# A minibinder against a bacterial PD(D/E)XK endonuclease domain-containing protein

The binder covered a patch of short strands and loops on a bacterial PD(D/E)XK endonuclease domain-containing protein. Two stretches of the target chain made up this surface, where prolines offered small nonpolar footholds among charged side chains.

Target sequence: MPRRMTYTAEGTHQTLKNTAYESMVVSWLMQDGWQVFIPILDNGHQTDILISDGPNFHRIQVKTLEPGSEEHPITNRWQDSHVNVVVAFARNSNWGYVMPAFSEPKRALNSPGHIKFDQTKNDFLRAFHLLD

Starting binder, 93 residues: SEELEKLEELRDELRDLFKSFSDDYTVSLDGDQINTYLKMGDYEFLIPVDLKQGVRVIIIFNEFPGEEEIKEIVIIPIDEGYQYVKESLEKYQ

Structure prediction before any mutation:
Amino acid sequence: MPRRMTYTAEGTHQTLKNTAYESMVVSWLMQDGWQVFIPILDNGHQTDILISDGPNFHRIQVKTLEPGSEEHPITNRWQDSHVNVVVAFARNSNWGYVMPAFSEPKRALNSPGHIKFDQTKNDFLRAFHLLD
Amino acid sequence: SEELEKLEELRDELRDLFKSFSDDYTVSLDGDQINTYLKMGDYEFLIPVDLKQGVRVIIIFNEFPGEEEIKEIVIIPIDEGYQYVKESLEKYQ
């Protein structure tokens, strides 16, 4: 069994956890049959994951938060971008929200039209498919 | 439908109300859901409306970026939502 023999700095460990959420979404969408593309660099387009069914492309931004409640505000950082979908993960918890890339400066995580999911493949895909 | 007509009327009333309190606001209606944003000084108002859950009023104090403090979370029946929102705006004005 591989064992980590070195100490990981706290800041680095948190960065690795945040990156892991993006990888989870990638894996889940690949299993759902999407072509999945990862931009090497953001280049100012605010897109973490690009997916396609062949003719169509969708841009996804993944956000990680430590919300005190489901009413916690989420800030629009994608204005004037082509992001279609935002996926917000509650760090060190078991839930998240899938939402459209809304135009308001802020919304609550649990605003109408946002869909809660448990951090599992099947529940994420359920929520992702309900978003429209 | 009568329900959609009711939401469209509320959306218009909220927009007119917000206009008298701030230049920094957004009101949208998507299907059967209203989402709103209003900034008034250091206060931000998030007021989602859903026919099933009613009018939700979330008031945030945001003096310093990244340090938002939720001041109020209240759920109000739709018929009472407009008046509650108006009184809340007057309170924090």
């Amino acid at each position: 069994m591989p064992r980590r023999m070195t100490y990981t700095a706290e800041g680095t460990h948190q960065t690795l956890k945040n990156t892991a959420y993006e990888s989870m979404v990638v894996s889940w969408l690949m299993q759902d049959g999407w072509q999945v593309f990862i931009p090497i660099l953001d280049n100012g387009h605010q897109t973490d994951i690009l997916i396609s069914d062949g003719p169509n492309f969708h841009r996804i931004q993944v956000k990680t938060l430590e919300p005190g409640s489901e009413e916690h505000p989420i800030t629009n950082r994608w204005q004037d971008s082509h992001v279609n979908v935002v996926v917000a993960f509650a760090r060190n918890s078991n839930w998240g929200y899938v939402m459209p890339a809304f135009s308001e400066p802020k919304r609550a995580l649990n605003s109408p039209g946002h869909i809660k999911f448990d951090q599992t493949k099947n529940d994420f895909l359920r929520a992702f498919h309900l978003l429209d | 439908s009568e329900e959609l007509e009711k939401l469209e009327e509320l959306r218009d009333e909220l927009r007119d109300l917000f206009k008298s309190f701030s230049d920094d606001y957004t009101v949208s209606l998507d299907g059967d859901q209203i989402n709103t944003y209003l900034k008034m000084g250091d206060y931000e108002f998030l007021i989602p409306v859903d026919l099933k859950q009613g009018v939700r009023v979330i008031i945030i104090f945001n003096e310093f970026p990244g340090e938002e403090e939720i001041k109020e979370i209240v759920i109000i029946p739709i018929d009472e939502g407009y008046q509650y929102v108006k009184e809340s705006l007057e309170k924090y004005q």

All structures and effects on binding described here were computed, and none was measured.

At the start, the binder laid its sheet across both stretches. Binder T26 and S28 met target E104, while binder N35, Y37, E44 and L46 covered target E104 through R107. Binder Q33, P48 and R56 held the target loop from N110 to G113, and binder I58, I60, E68 and I73 rested on target E71 or P73.

Each design made one or two changes to the baseline, the best binder up to that point, and was compared with it.

## The sheet and the target loop around P112

The first design combined L46I and R56S, and predicted affinity decreased sharply. Binder L46, on strand 3, had lain against target K106 and R107, and binder R56, on strand 4, had formed hydrogen bonds to target N110, including its backbone. The variant could not be placed reliably on the target. Serine probably lacked the reach for those bonds, though isoleucine's branching near the backbone may also have spoiled the fit.

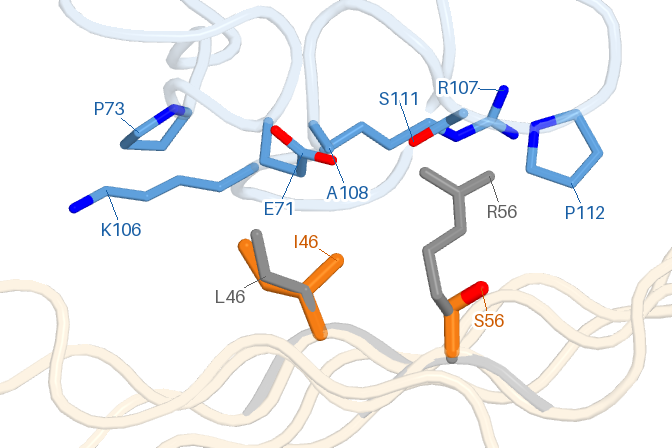
L46I and R56S laid onto the baseline pose near target K106, R107 and P112, with old side chains gray, new ones orange and target residues blue. These views use one predicted model apiece and draw its polar contacts as dashes; the discussion ignores those that don't recur across predictions.

With Q33E, predicted affinity was essentially unchanged, and the baseline stayed. On binder strand 2, glutamate did what glutamine had done, leaning on target P112 and hydrogen bonding to the backbone of target G113. The two side chains are nearly the same shape, and the added charge seemed to matter little.

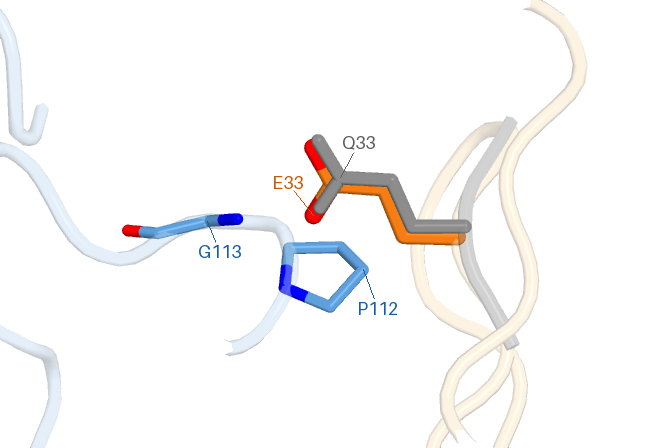
Q33E beside target P112 and G113.

Pairing V49L with R56L brought a large decrease in predicted affinity and left no dependable bound structure. Binder V49 had only grazed target P112, so R56 had more to lose at the interface: a leucine side chain cannot hydrogen bond to target N110. That was the likelier cause, although the changes were not separated.

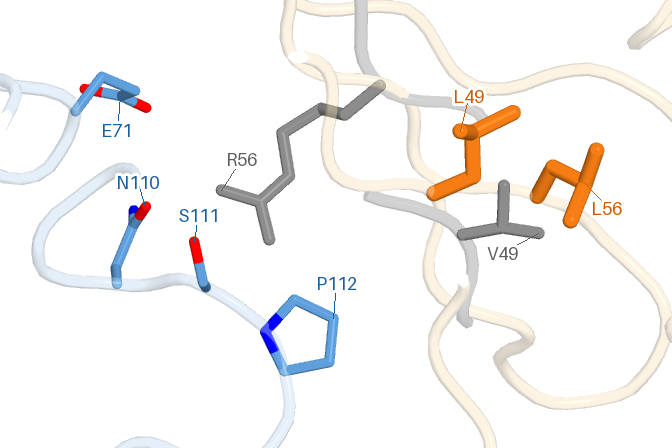
R56L and V49L superimposed on the baseline pose, with target E71, N110 and P112.

N35E and E68N came next, and predicted affinity decreased steeply. Binder N35 had touched target R107, while the binder's loop residue E68 had rested on target P73 and formed a salt bridge with target K106. The new contacts were uncertain, but asparagine has no charge to sustain that bridge. A glutamate at binder position 35 may also have been repelled by target E104 nearby.

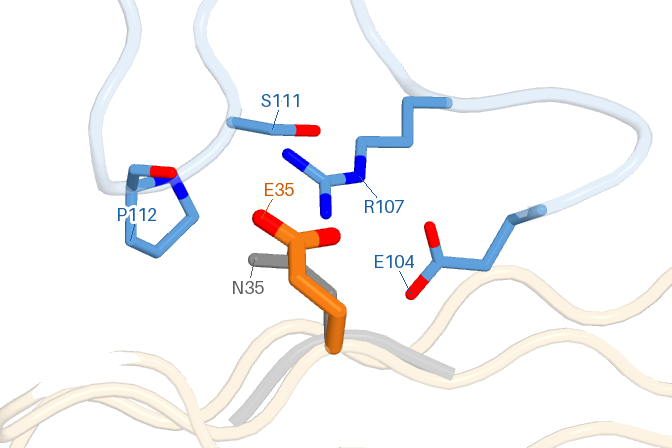
N35E laid onto the baseline pose among target E104, R107 and P112.

For S28G with R56V, the decrease in predicted affinity was again large, and no convincing complex emerged. Both changes removed hydrogen-bonding groups, those linking binder S28 to target E104 and binder R56 to target N110. Glycine also tends to destabilize a strand, so either change could have contributed.

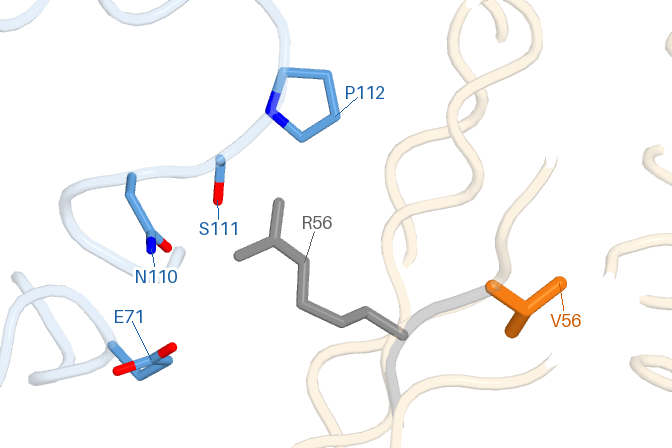
R56V overlaid on the baseline pose near target E71, N110 and P112.

The design carrying S20K and D50S showed a decrease in predicted affinity. Binder position 20, on helix 1, made no lasting contact with the target as either residue. Binder D50 had brushed target P112, whereas serine did not, and the unchanged binder R56 lost its hydrogen bond to the backbone of target N110. The aspartate may have helped to position that arginine, though an effect of S20K could not be excluded.

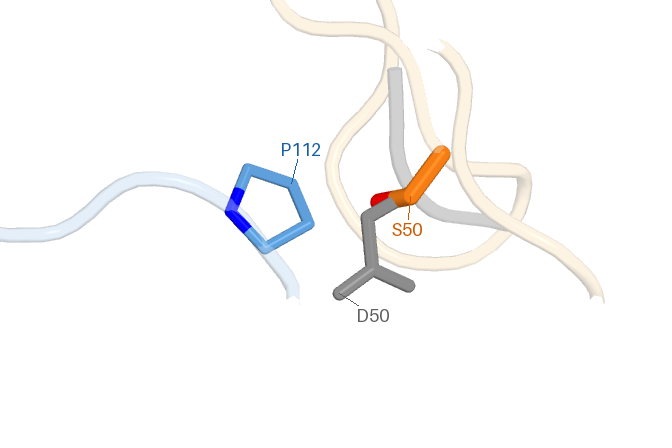
D50S next to target P112.

## Strands 2 and 3 over target E104 to G113

L46R, made alone, greatly decreased predicted affinity. The binder's leucine had packed against target K106 and R107, whose long hydrocarbon stems can make good partners for a nonpolar group. With arginine there was no trustworthy placement, presumably because it crowded that space and brought a positive charge up to two others.

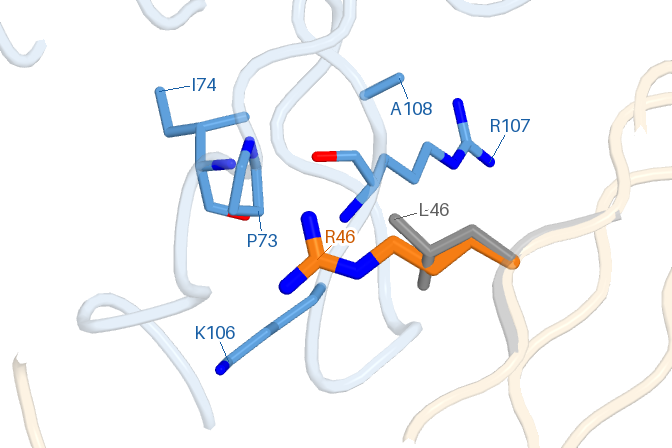
L46R laid onto the baseline pose against target P73, K106 and R107.

When Q33R was combined with L46H, predicted affinity decreased heavily and the binding mode became uncertain. Histidine put a rigid, polar ring where binder L46 had fitted against target K106 and R107, a plausible cause given the result of L46R. Arginine at binder position 33 may also have disturbed the contacts with target P112 and G113.

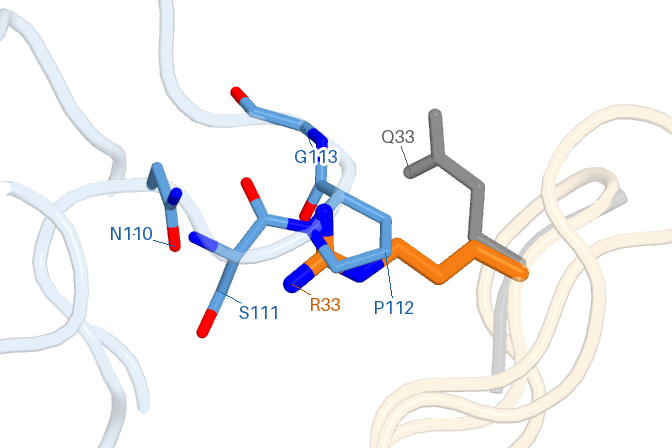
Q33R superimposed on the baseline pose beside the target loop from N110 to G113.

Q33I increased predicted affinity, and this design became the baseline. Isoleucine gave up the hydrogen bond to the backbone of target G113 but stayed against target P112, and elsewhere binder I70 gained a contact with target E71. Since glutamine and glutamate had both made that bond and fared alike, a nonpolar partner for the proline ring appeared to be worth more than the bond.

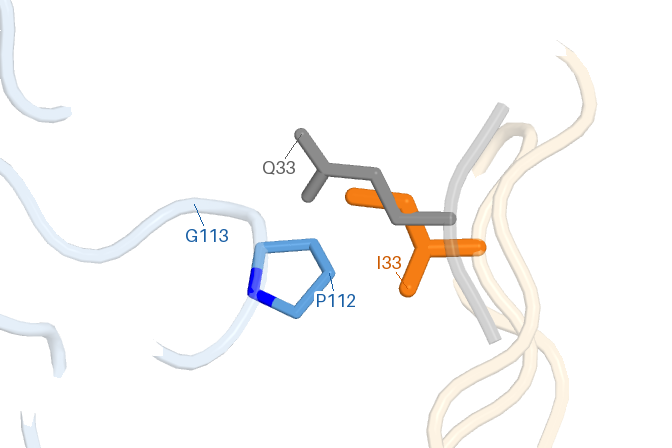
Q33I with target P112 and G113.

T26A and N35D, added to that baseline, produced a large decrease in predicted affinity. Binder T26 had lain against target E104, and binder N35 now touched both target E104 and R107. No reliable new contacts could be assigned. As with N35E, an acid near target E104 may have been unfavorable, but the shorter alanine could also have cost packing.

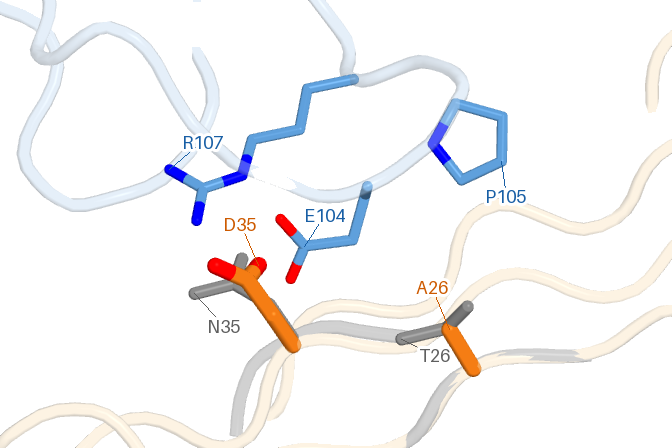
N35D and T26A overlaid on the baseline pose near target E104, P105 and R107.

After P48I and E68R, predicted affinity decreased sharply, and the binder had no well-defined position on the target. Binder P48 had sat against target P112, a fit that isoleucine might not reproduce. The clearer suspect was the charge reversal at binder position 68, which would turn the attraction to target K106 into repulsion.

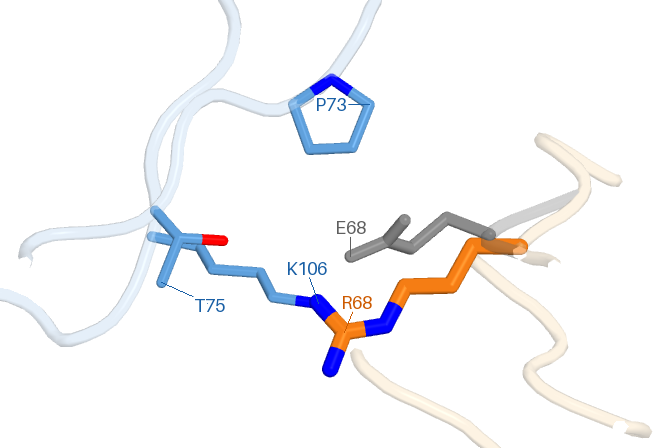
E68R laid onto the baseline pose with target P73, T75 and K106.

The next design joined N35Y to I75T, and predicted affinity increased, so both were carried forward. Binder Y35 kept the packing on target E104 and R107 and added a hydrogen bond to the backbone of target P112, although binder S28 lost its bond to target E104. Binder position 75, on strand 5, had no persistent target contact before or after. Tyrosine, with a broad ring and a far-reaching hydroxyl, offered a plausible explanation, but it was not tested alone.

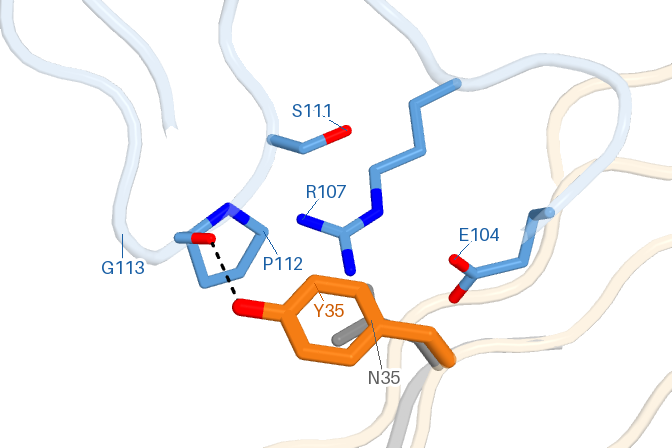
N35Y among target E104, R107 and P112.

L46N together with R56E greatly decreased predicted affinity, with no credible bound arrangement. Asparagine offered a smaller, polar group in place of the leucine against target K106 and R107. Glutamate, shorter than arginine and normally unable to donate hydrogen bonds from its side chain, was probably a poor replacement opposite target N110.

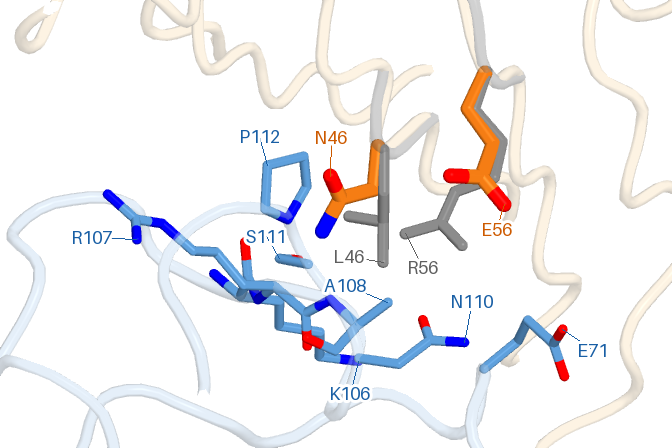
L46N and R56E superimposed on the baseline pose near target E71, K106, R107 and N110.

## Around target K106, P73 and their charged neighbors

With Y35T and E68D, predicted affinity decreased. Binder T35 still touched target E104 and R107 but lacked the hydrogen bond to the backbone of target P112. Binder D68 preserved both the packing on target P73 and the salt bridge to target K106. Elsewhere, relative to the baseline, binder Y37 picked up a contact with target E104 and binder I70 lost its contact with target E71. The pattern suggested that tyrosine's reach mattered, though the shorter acid may have shifted the loop as well.

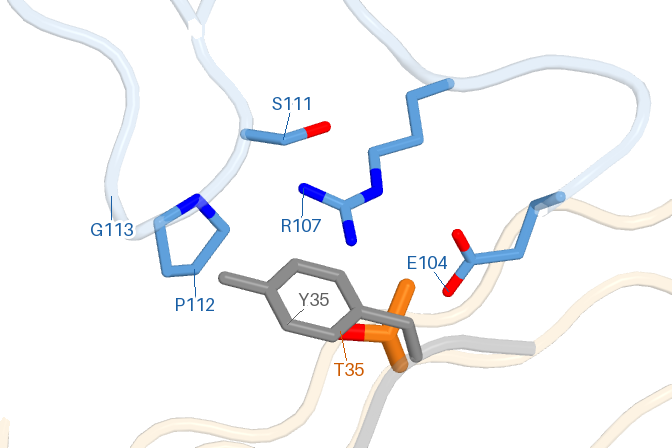
Y35T beside target E104, R107 and P112.

The single change E44S caused a steep decrease in predicted affinity. Binder E44, on strand 3, had lain along target K106 and paired with its charge, and the serine variant could not be placed with confidence. Serine is short and neutral, and binder E68, the lysine's other acidic partner, apparently could not compensate.

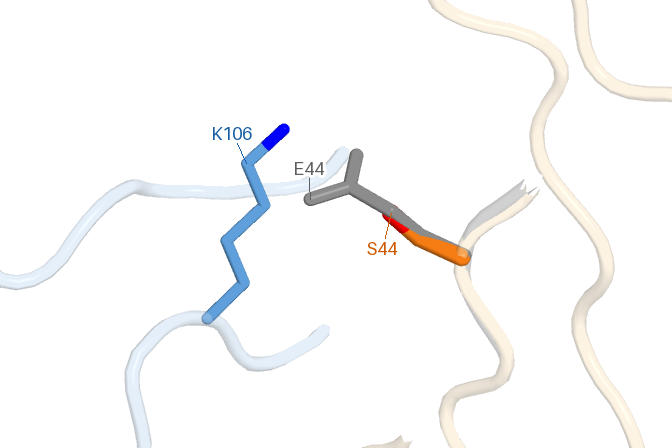
E44S overlaid on the baseline pose next to target K106.

I60L and G66D together increased predicted affinity, and both entered the baseline. On binder strand 4, leucine rested on target P73 as isoleucine had. In the binder loop, G66 had made no steady contact, whereas aspartate formed a salt bridge with target R77. That new charge pair widened the interface and may explain the gain, although a better fit of leucine on the proline could have contributed.

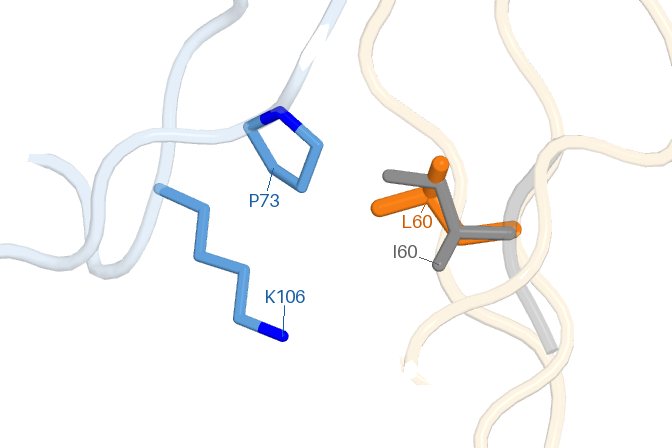
I60L with target P73 and K106.

E9K with D30E left predicted affinity about the same, and neither was kept. Binder position 9, on helix 1, did not steadily engage the target in either form. On binder strand 1, D30 had also lacked a steady contact, but the longer glutamate formed a salt bridge with target R107 while coming close to target E104. The attraction and repulsion may have roughly cancelled.

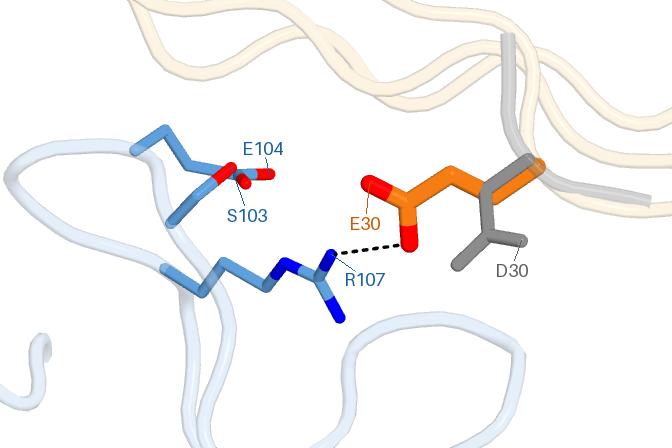
D30E near target S103, E104 and R107.

## The whole interface

The best design carried Q33I, N35Y, I60L, G66D and I75T. Its predicted affinity showed a large increase over the start, and its interface was modelled with confidence.

Final binder: SEELEKLEELRDELRDLFKSFSDDYTVSLDGDIIYTYLKMGDYEFLIPVDLKQGVRVIILFNEFPDEEEIKEIVTIPIDEGYQYVKESLEKYQ

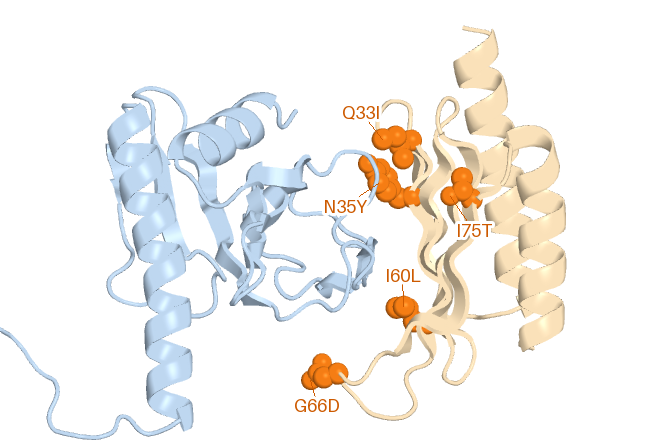
The whole final complex, with the target pale blue, the binder pale orange and the side chains that differ from the start shown as orange spheres.

The predictions favored a binder that surrounded target K106, with Y37 and L46 supplying packing and the acids E44 and E68 meeting its charge. They favored nonpolar partners for the target's prolines: binder I33 and P48 on target P112, and leucine or isoleucine at binder position 60 on target P73, with binder I58 and I73 against target E71 alongside. Long hydrogen-bond donors suited the target loop, binder R56 reaching target N110 and binder Y35 reaching the backbone of target P112. An aspartate at binder position 66 extended the interface to target R77.

The clearest things to avoid, each shown by a single change, were arginine in place of binder L46 and serine in place of binder E44. Paired changes also argued, less directly, against other replacements of binder L46, replacing binder R56, removing or reversing the charge of binder E68, and putting an acid at binder position 35 beside target E104. On this mixed surface, the predictions favored adding a charge where it could meet its opposite without also approaching a like charge.